The target is a DUF2147 domain-containing protein from Hyphomicrobiales.

Target sequence: MRVASATLVAVGILSSGGAWASPEKMTGTWSRGDGLAAVRINKCGAAICAVNTWVKDPSNGEKVGDRLVMNVSPKEDGKLSGTAFDPQRNLTYRIDISVADQSMKTRGCVLGGLLCKSVGWTKQ

Starting nanobody sequence (numbered sequentially, without an antibody scheme): QGQLVESGGGLVQPGGSLRLSCADAGDTFGDSLLAWYRQAPGKERELVARISAERITDYADFVKGRFTISRDNAKSTLYLQMNSLKPEDTAMYYCARYELGWNPYDSYEYWGQGTRVTVSA

Predicted starting complex, target first:
């Protein structure tokens, strides 16, 4: 299989101009890979906001309308990196984001990077 | 069952070695920060070593190169190789697993019941 292509379609991540580092690709509605929530992501001033549009069980502390405010910028590694602010909990953490046309991965970290969580997202 | 179960403790002479294991059937083991703690009678529980999901390790000063923490994510098992054991290493040793919810400030911790290590002549 060569596609040379082979190459790395993996590469397919780069399929759009600015694809690997463009905050505009985050815009849209995304399902969280655990199947328990969905968010709509839009620009909100100079930041990027994700707002829960659906939550499977709102009695568990996550609710429709919950908001996450991200201040991220492109990095040389092809990711968006910066901070995420959770106004519901008044907490800020580091976040790295890899976003492609139909998929996104977010990695949030506390404890100076020792404890992190990666979350996959699929565009609706 | 997402329980942590330690094994490998026992009685050993000074200068000896033991290998502790901590088994976990939880499906989030690979993303977790894992740690070994110990508690000697009458003392507070203290960190021995920890290892991140990316295998970054951090050791307490008293370890001084004698212990090695490692993880096997395929077997959901955490290890502590203890060499050059001293009487002051006598303690109950506990495995701990820390994980985050989808929001990194929602954190959870889980503990095993411990395995006893006794170092005496």

All structures and effects on binding here are computed, not measured, and reflect how a structure prediction model judges the interface.

What does Y105S, in the binder's CDR3, do to the starting design?

Prediction: The modelled interaction gets stronger, and this candidate becomes the incumbent. Tyrosine rests against target L91 and Y93, whereas serine only grazes target R89 and L91. The binder shifts, its D31 forming a salt bridge with target R107 and its N103 meeting target R89. The smaller side chain may let it settle more favorably.

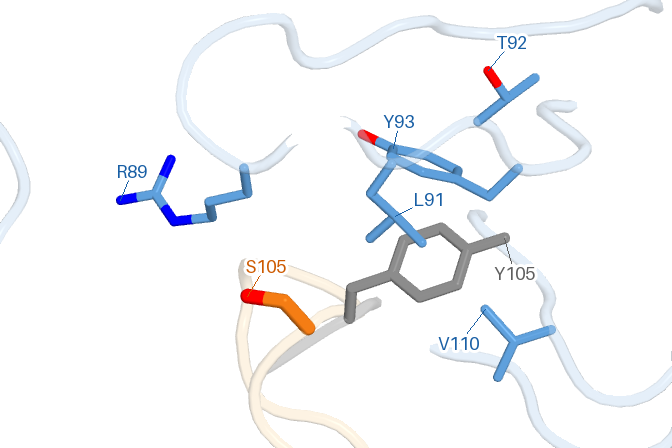
Y105S, with the old side chain gray, the new one orange, and target R89, L91 and Y93 among the residues in blue. Here and below, any dashes link polar atoms that lie close in one sampled model; the description keeps to bonds found in a majority of the models.

What follows from L33T in CDR1?

Prediction: Modelled binding is far weaker. Leucine lies against target L114 and L115, and with threonine the binder cannot be placed reliably. A short, polar side chain probably covers this hydrophobic patch poorly.

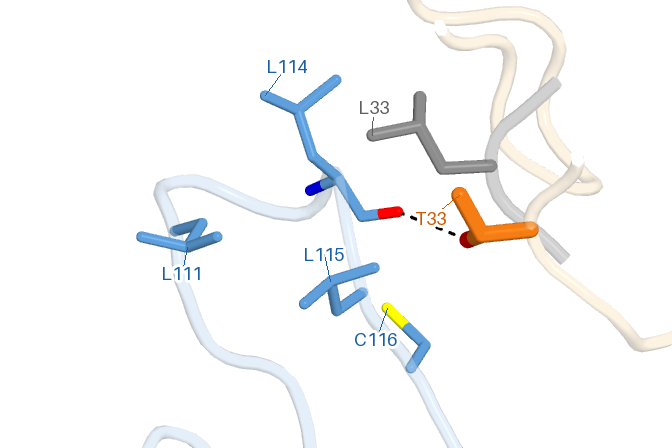
L33T with target L111, L114, L115 and C116.

How does W102M in CDR3 fare?

Prediction: The modelled interaction gets much stronger, so the substitution is kept. Tryptophan contacts target R32 and E62; methionine contacts target R32, D34 and V119. Binder S105 gains a hydrogen bond to target D86, and binder R50 and P104 meet target L114 and G108, respectively, although the recently gained D31 and N103 contacts go. A slim, flexible side chain may seat the loop better than a rigid ring.

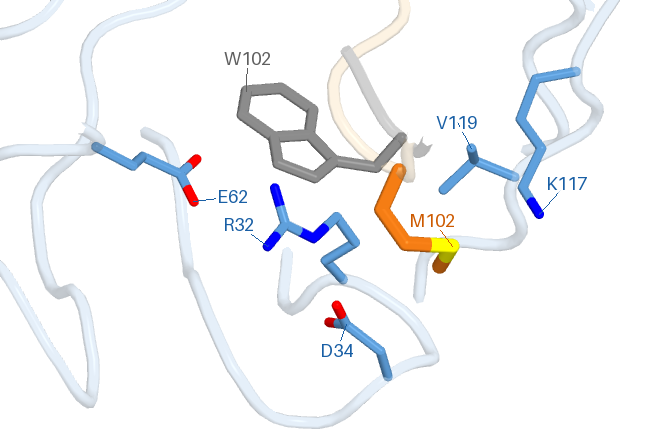
W102M with target R32, D34, E62 and V119.

What happens with S105T/D106E in CDR3?

Prediction: Computed binding is much weaker than the incumbent's. The hydrogen bond from binder position 105 moves from target D86 to R89. Binder position 106 loses its salt bridge to R89 and merely brushes target N60, while binder P104 leaves target G108. The rearranged polar contacts may be responsible, but this pair cannot apportion the loss.

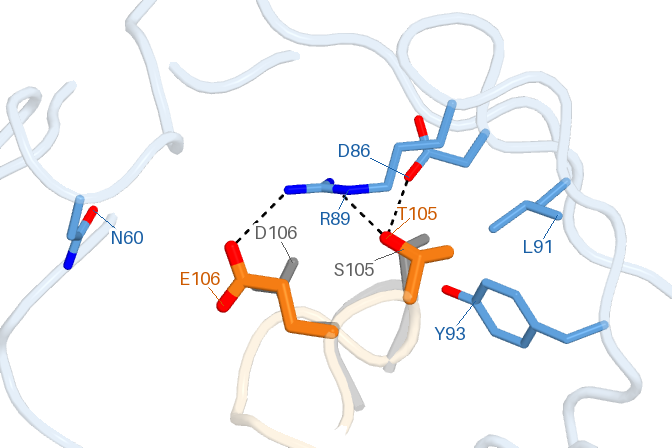
S105T/D106E with target N60, D86, R89 and L91.

And S105Q on its own?

Prediction: The modelled interaction weakens sharply. Glutamine leans on target R89 without serine's hydrogen bond to target D86. Binder D106 also loses its salt bridge, and P104 its contact with target G108. Polarity alone seems insufficient here, and serine's compactness probably matters.

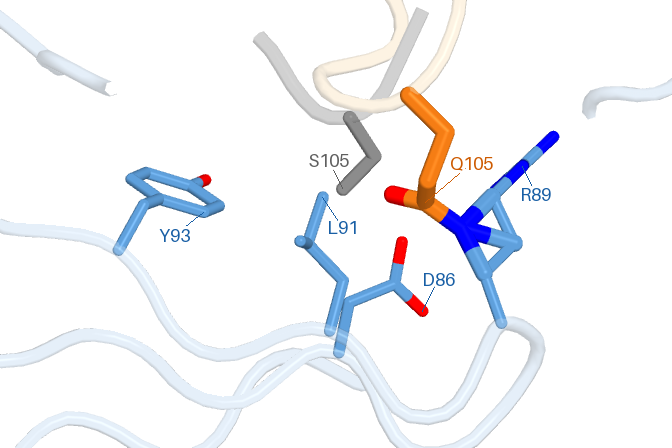
S105Q with target D86, R89, L91 and Y93.

What is the effect of L100W/D106T in CDR3?

Prediction: Binding is expected to be far weaker, and no dependable pose emerges. In the incumbent, L100 nestles among target V110, L115, C116 and K117, and D106 pairs with target R89. Tryptophan may crowd the first site, and threonine removes the charge at the second; either could contribute.

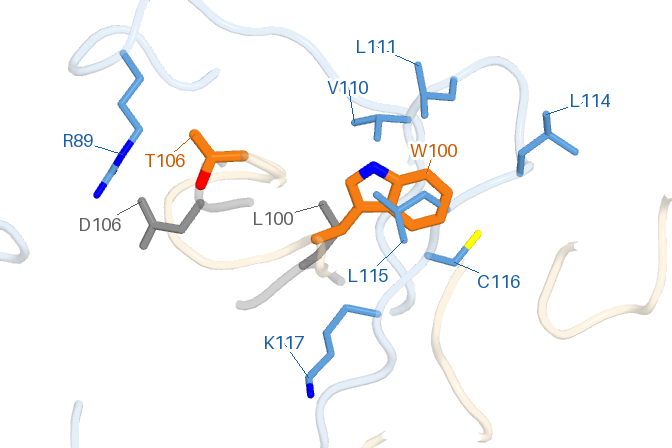
L100W/D106T laid onto the earlier pose, with target R89, V110, L115, C116 and K117.

How does L33W/S52T, spanning CDR1 and CDR2, compare?

Prediction: The modelled interaction is much weaker, with the binder's placement uncertain. Both original residues touch target L114, and binder L33 also reaches target L115. Added bulk may fit badly against these leucines, though neither substitution is tested alone.

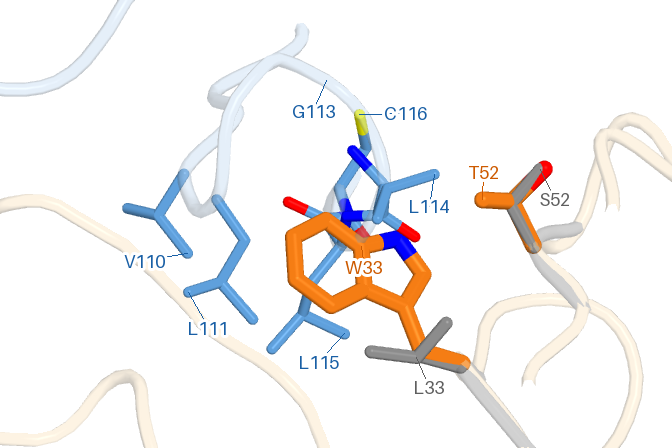
L33W/S52T laid onto the earlier pose, with target L114 and L115.

What does G101T do in CDR3?

Prediction: Computed binding becomes far weaker. Glycine hardly meets target K117, yet threonine leaves no trustworthy pose. The contacts do not explain this; the loop may need glycine's backbone freedom.

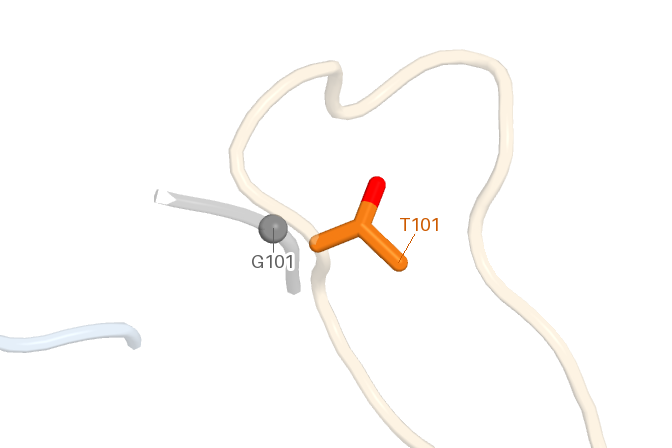
G101T, with no target residue near enough to draw.

What about D106E alone?

Prediction: The modelled interaction gets weaker. Both acids form a salt bridge with target R89, so the contacts offer no explanation. Glutamate's longer chain may be costlier to hold in place. The larger loss with S105T/D106E suggests that threonine adds a penalty there.

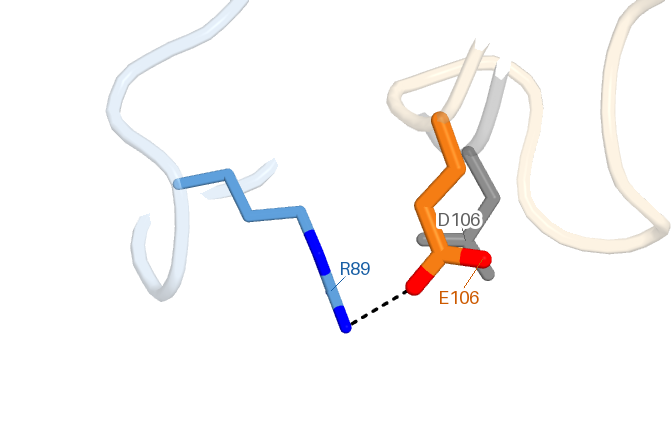
D106E with target R89.

How does the loop respond to G101R?

Prediction: Much weaker binding is expected. Replacing glycine, which only skims target K117, again leaves the pose unresolved. Since arginine and threonine differ so much, losing glycine seems a likelier cause than adding charge.

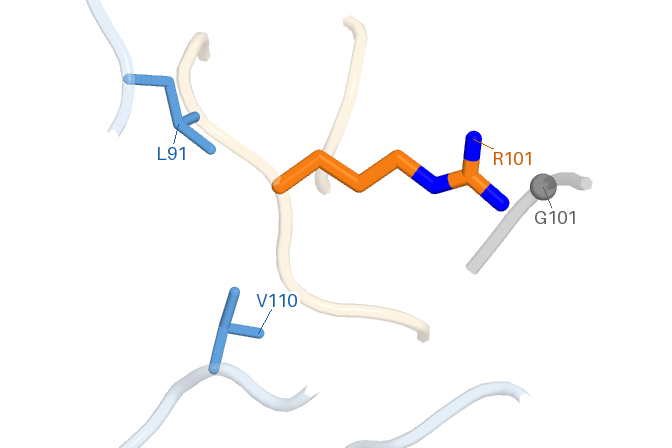
G101R laid onto the earlier pose, with target L91 and V110.

What comes of D31E/D106Y, in CDR1 and CDR3?

Prediction: Modelled binding is stronger, and both substitutions enter the incumbent. Binder D31 has only marginal contact with target L115 and C116, whereas E31 forms salt bridges with target R107 and K117 and a hydrogen bond to the target's S118 backbone. Binder Y106 gives up aspartate's salt bridge but lies against target G61 and R89, hydrogen bonding to R89 and the backbone of G61 and E62. Binder N103 also gains a hydrogen bond to target E62, while S105 parts from target R89. Greater reach plausibly helps at both sites, but neither substitution can take sole credit.

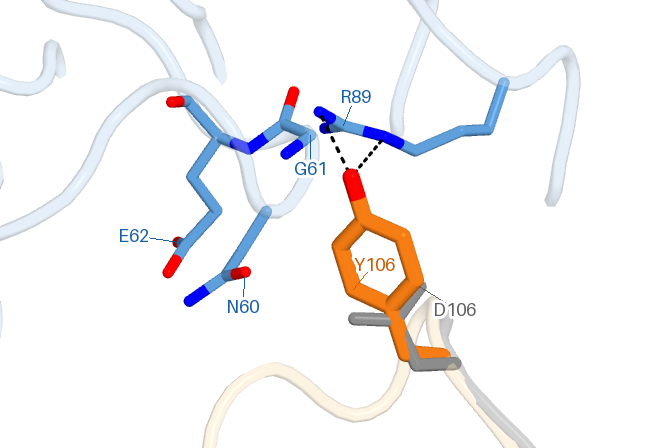
D106Y with target N60, G61, E62 and R89.

Where does N103S, in CDR3, leave the design?

Prediction: The modelled interaction is weaker. Asparagine sits against target E62 and hydrogen bonds to it, while serine just grazes target R32. Binder Y106 also stops packing against target G61. Serine is probably too short to take over the amide's role.

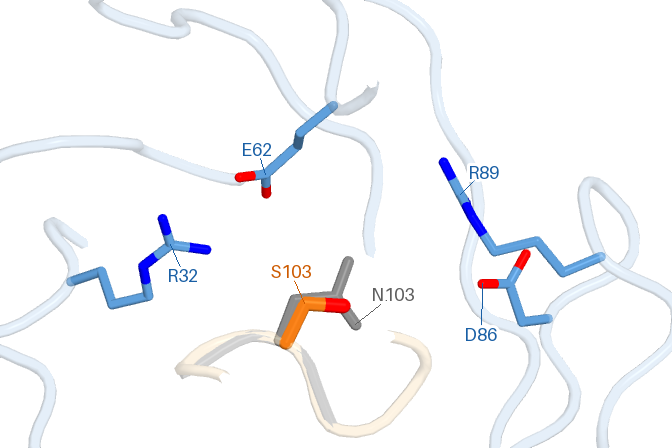
N103S with target R32, E62, D86 and R89.

What does the isomer swap L100I do?

Prediction: Computed binding is far weaker. Isoleucine keeps target L115 and K117 but loses V110 and C116. The pose moves, and binder N103, P104 and Y106 each lose packing. Branching near the backbone appears to spoil the fit despite similar hydrophobicity.

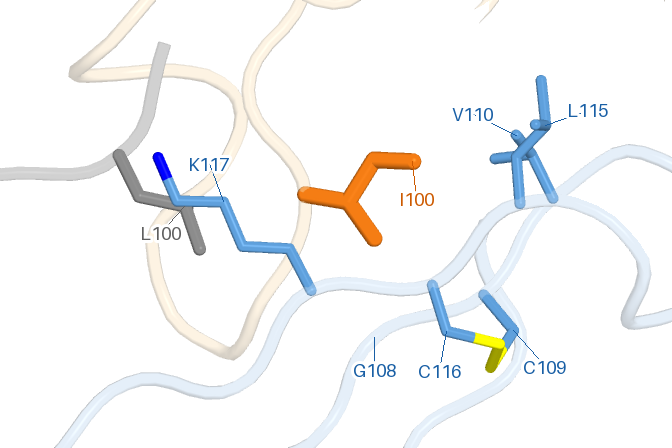
L100I, with the old binder laid onto the new pose, beside target V110, L115, C116 and K117.

How does the CDR3 candidate M102K/Y106R perform?

Prediction: The modelled interaction weakens greatly. Lysine retains target D34 but loses methionine's contacts with target R32, K117 and V119. Arginine scarcely reaches target R89 and makes none of tyrosine's hydrogen bonds, and binder N103 lets go of target E62. Either new positive charge may be unwelcome near the target's basic residues.

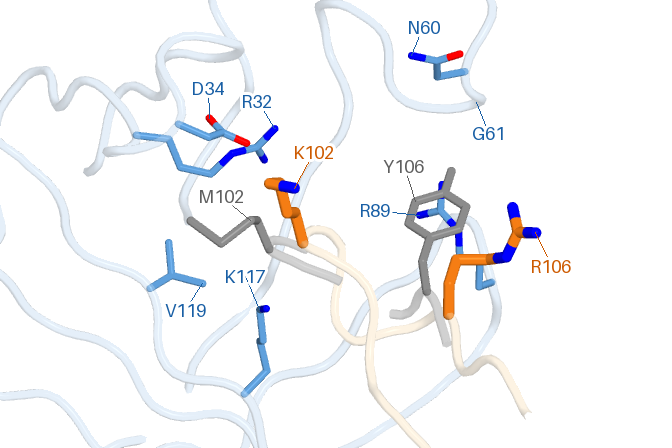
M102K/Y106R with target R32, D34, R89, K117 and V119.

What if the pair is N103S/Y106R?

Prediction: Binding is expected to be much weaker. Serine again forfeits the hydrogen bond to target E62. Arginine trades tyrosine's contacts for a hydrogen bond to the target's N60 backbone and sits near the like charge of target R89. The loss exceeds that of N103S alone, suggesting an added cost from arginine, perhaps partly repulsion.

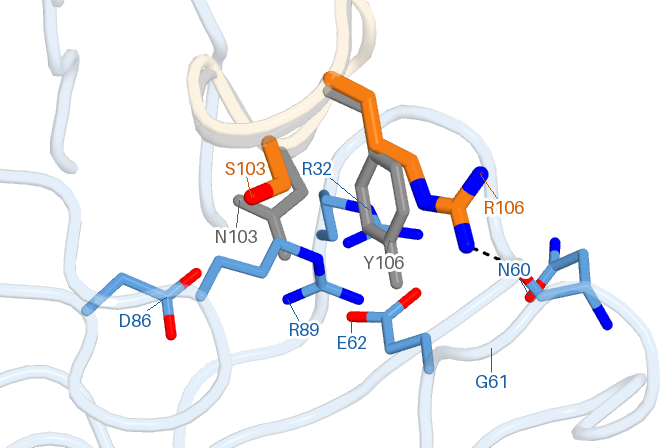
N103S/Y106R with target N60, E62, D86 and R89.

What is the result of I56S in CDR2?

Prediction: Modelled binding is about the same, and the incumbent keeps I56. Isoleucine rests on target L114, which serine hardly reaches, so this hydrophobic contact appears to contribute little.

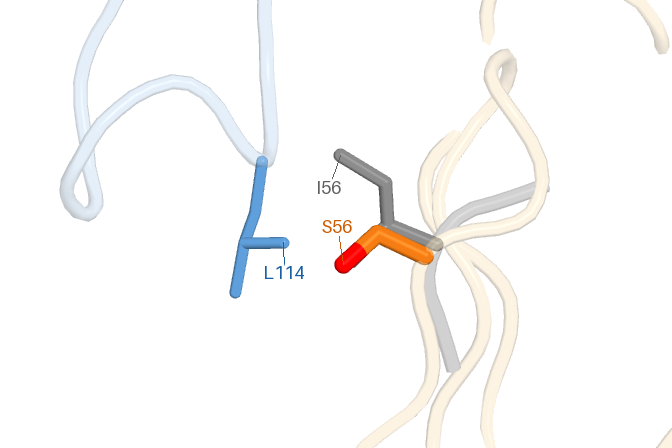
I56S with target L114.

How does G101L compare with the incumbent?

Prediction: The modelled interaction gets far weaker. Leucine's backbone hydrogen bonds to target K117, which glycine only brushes, and binder N103 and P104 gain packing. However, binder L100 loses target V110, and binder M102 loses target D34 and V119. The loop seems to rearrange at the expense of more valuable contacts.

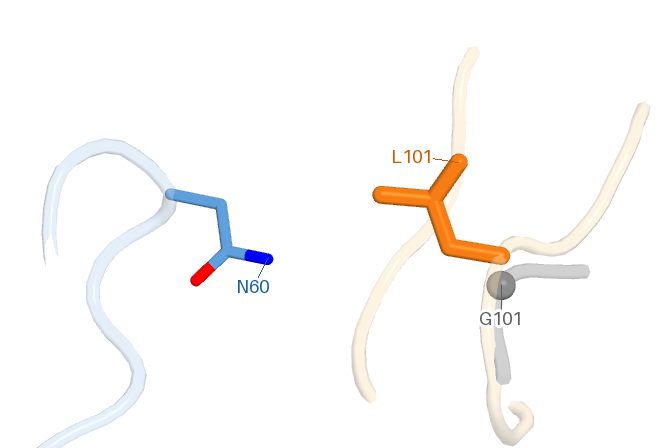
G101L with target N60.

What happens with L100G?

Prediction: Computed binding is much weaker, with no reliable placement. Glycine has no side chain to set against target V110, L115, C116 and K117, which supports the view that leucine anchors the loop.

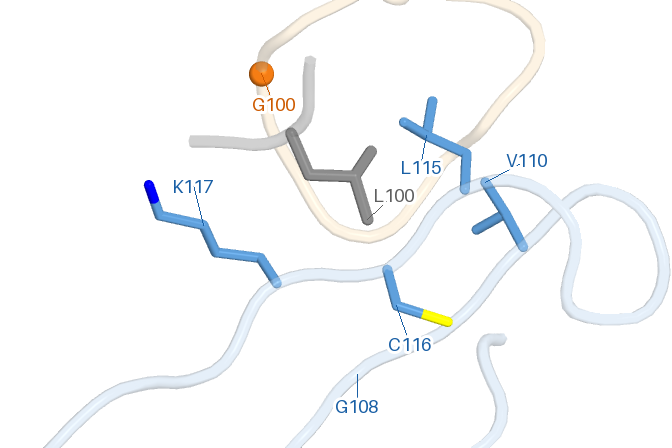
L100G laid onto the earlier pose, with target V110, L115, C116 and K117.

The best design overall carries D31E/W102M/Y105S/D106Y. Its interface is confidently modelled, and its predicted binding is far stronger than the starting design's.

Its sequence: QGQLVESGGGLVQPGGSLRLSCADAGDTFGESLLAWYRQAPGKERELVARISAERITDYADFVKGRFTISRDNAKSTLYLQMNSLKPEDTAMYYCARYELGMNPSYSYEYWGQGTRVTVSA

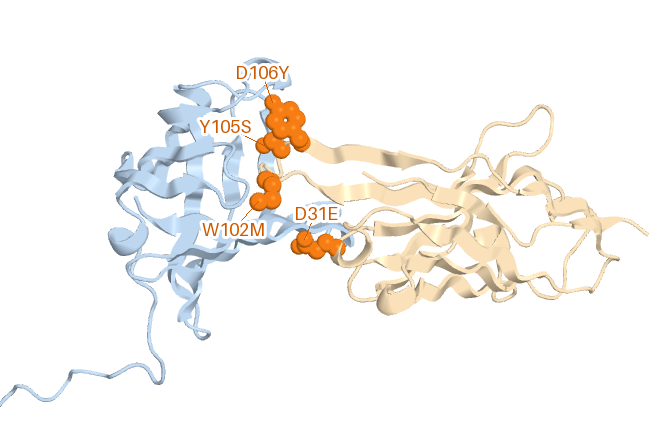
The whole final complex, with the target pale blue, the binder pale orange and the D31E/W102M/Y105S/D106Y side chains as orange spheres.

Against this target, the predictions favor an interface carried mainly by CDR3. They prefer leucine at binder position 100, against target V110 and L115, followed by glycine at 101 and flexible, uncharged methionine at 102. Asparagine at 103 and compact serine at 105 supply hydrogen bonds to target E62 and D86, respectively. Binder P104 rests on target Y93 and G108, though it is never varied. Tyrosine at 106 and glutamate at 31 are favored as a pair, the former beside target G61, E62 and R89, the latter facing target R107 and K117. Leucine at 33 suits target L115, while binder position 56 tolerates serine.

The predictions argue against replacing binder G101, reshaping L100, shortening L33 or N103, enlarging S105, or placing arginine at 106. Lysine at 102 and extra bulk at 33 and 52 also look unfavorable, though that evidence comes only from paired substitutions.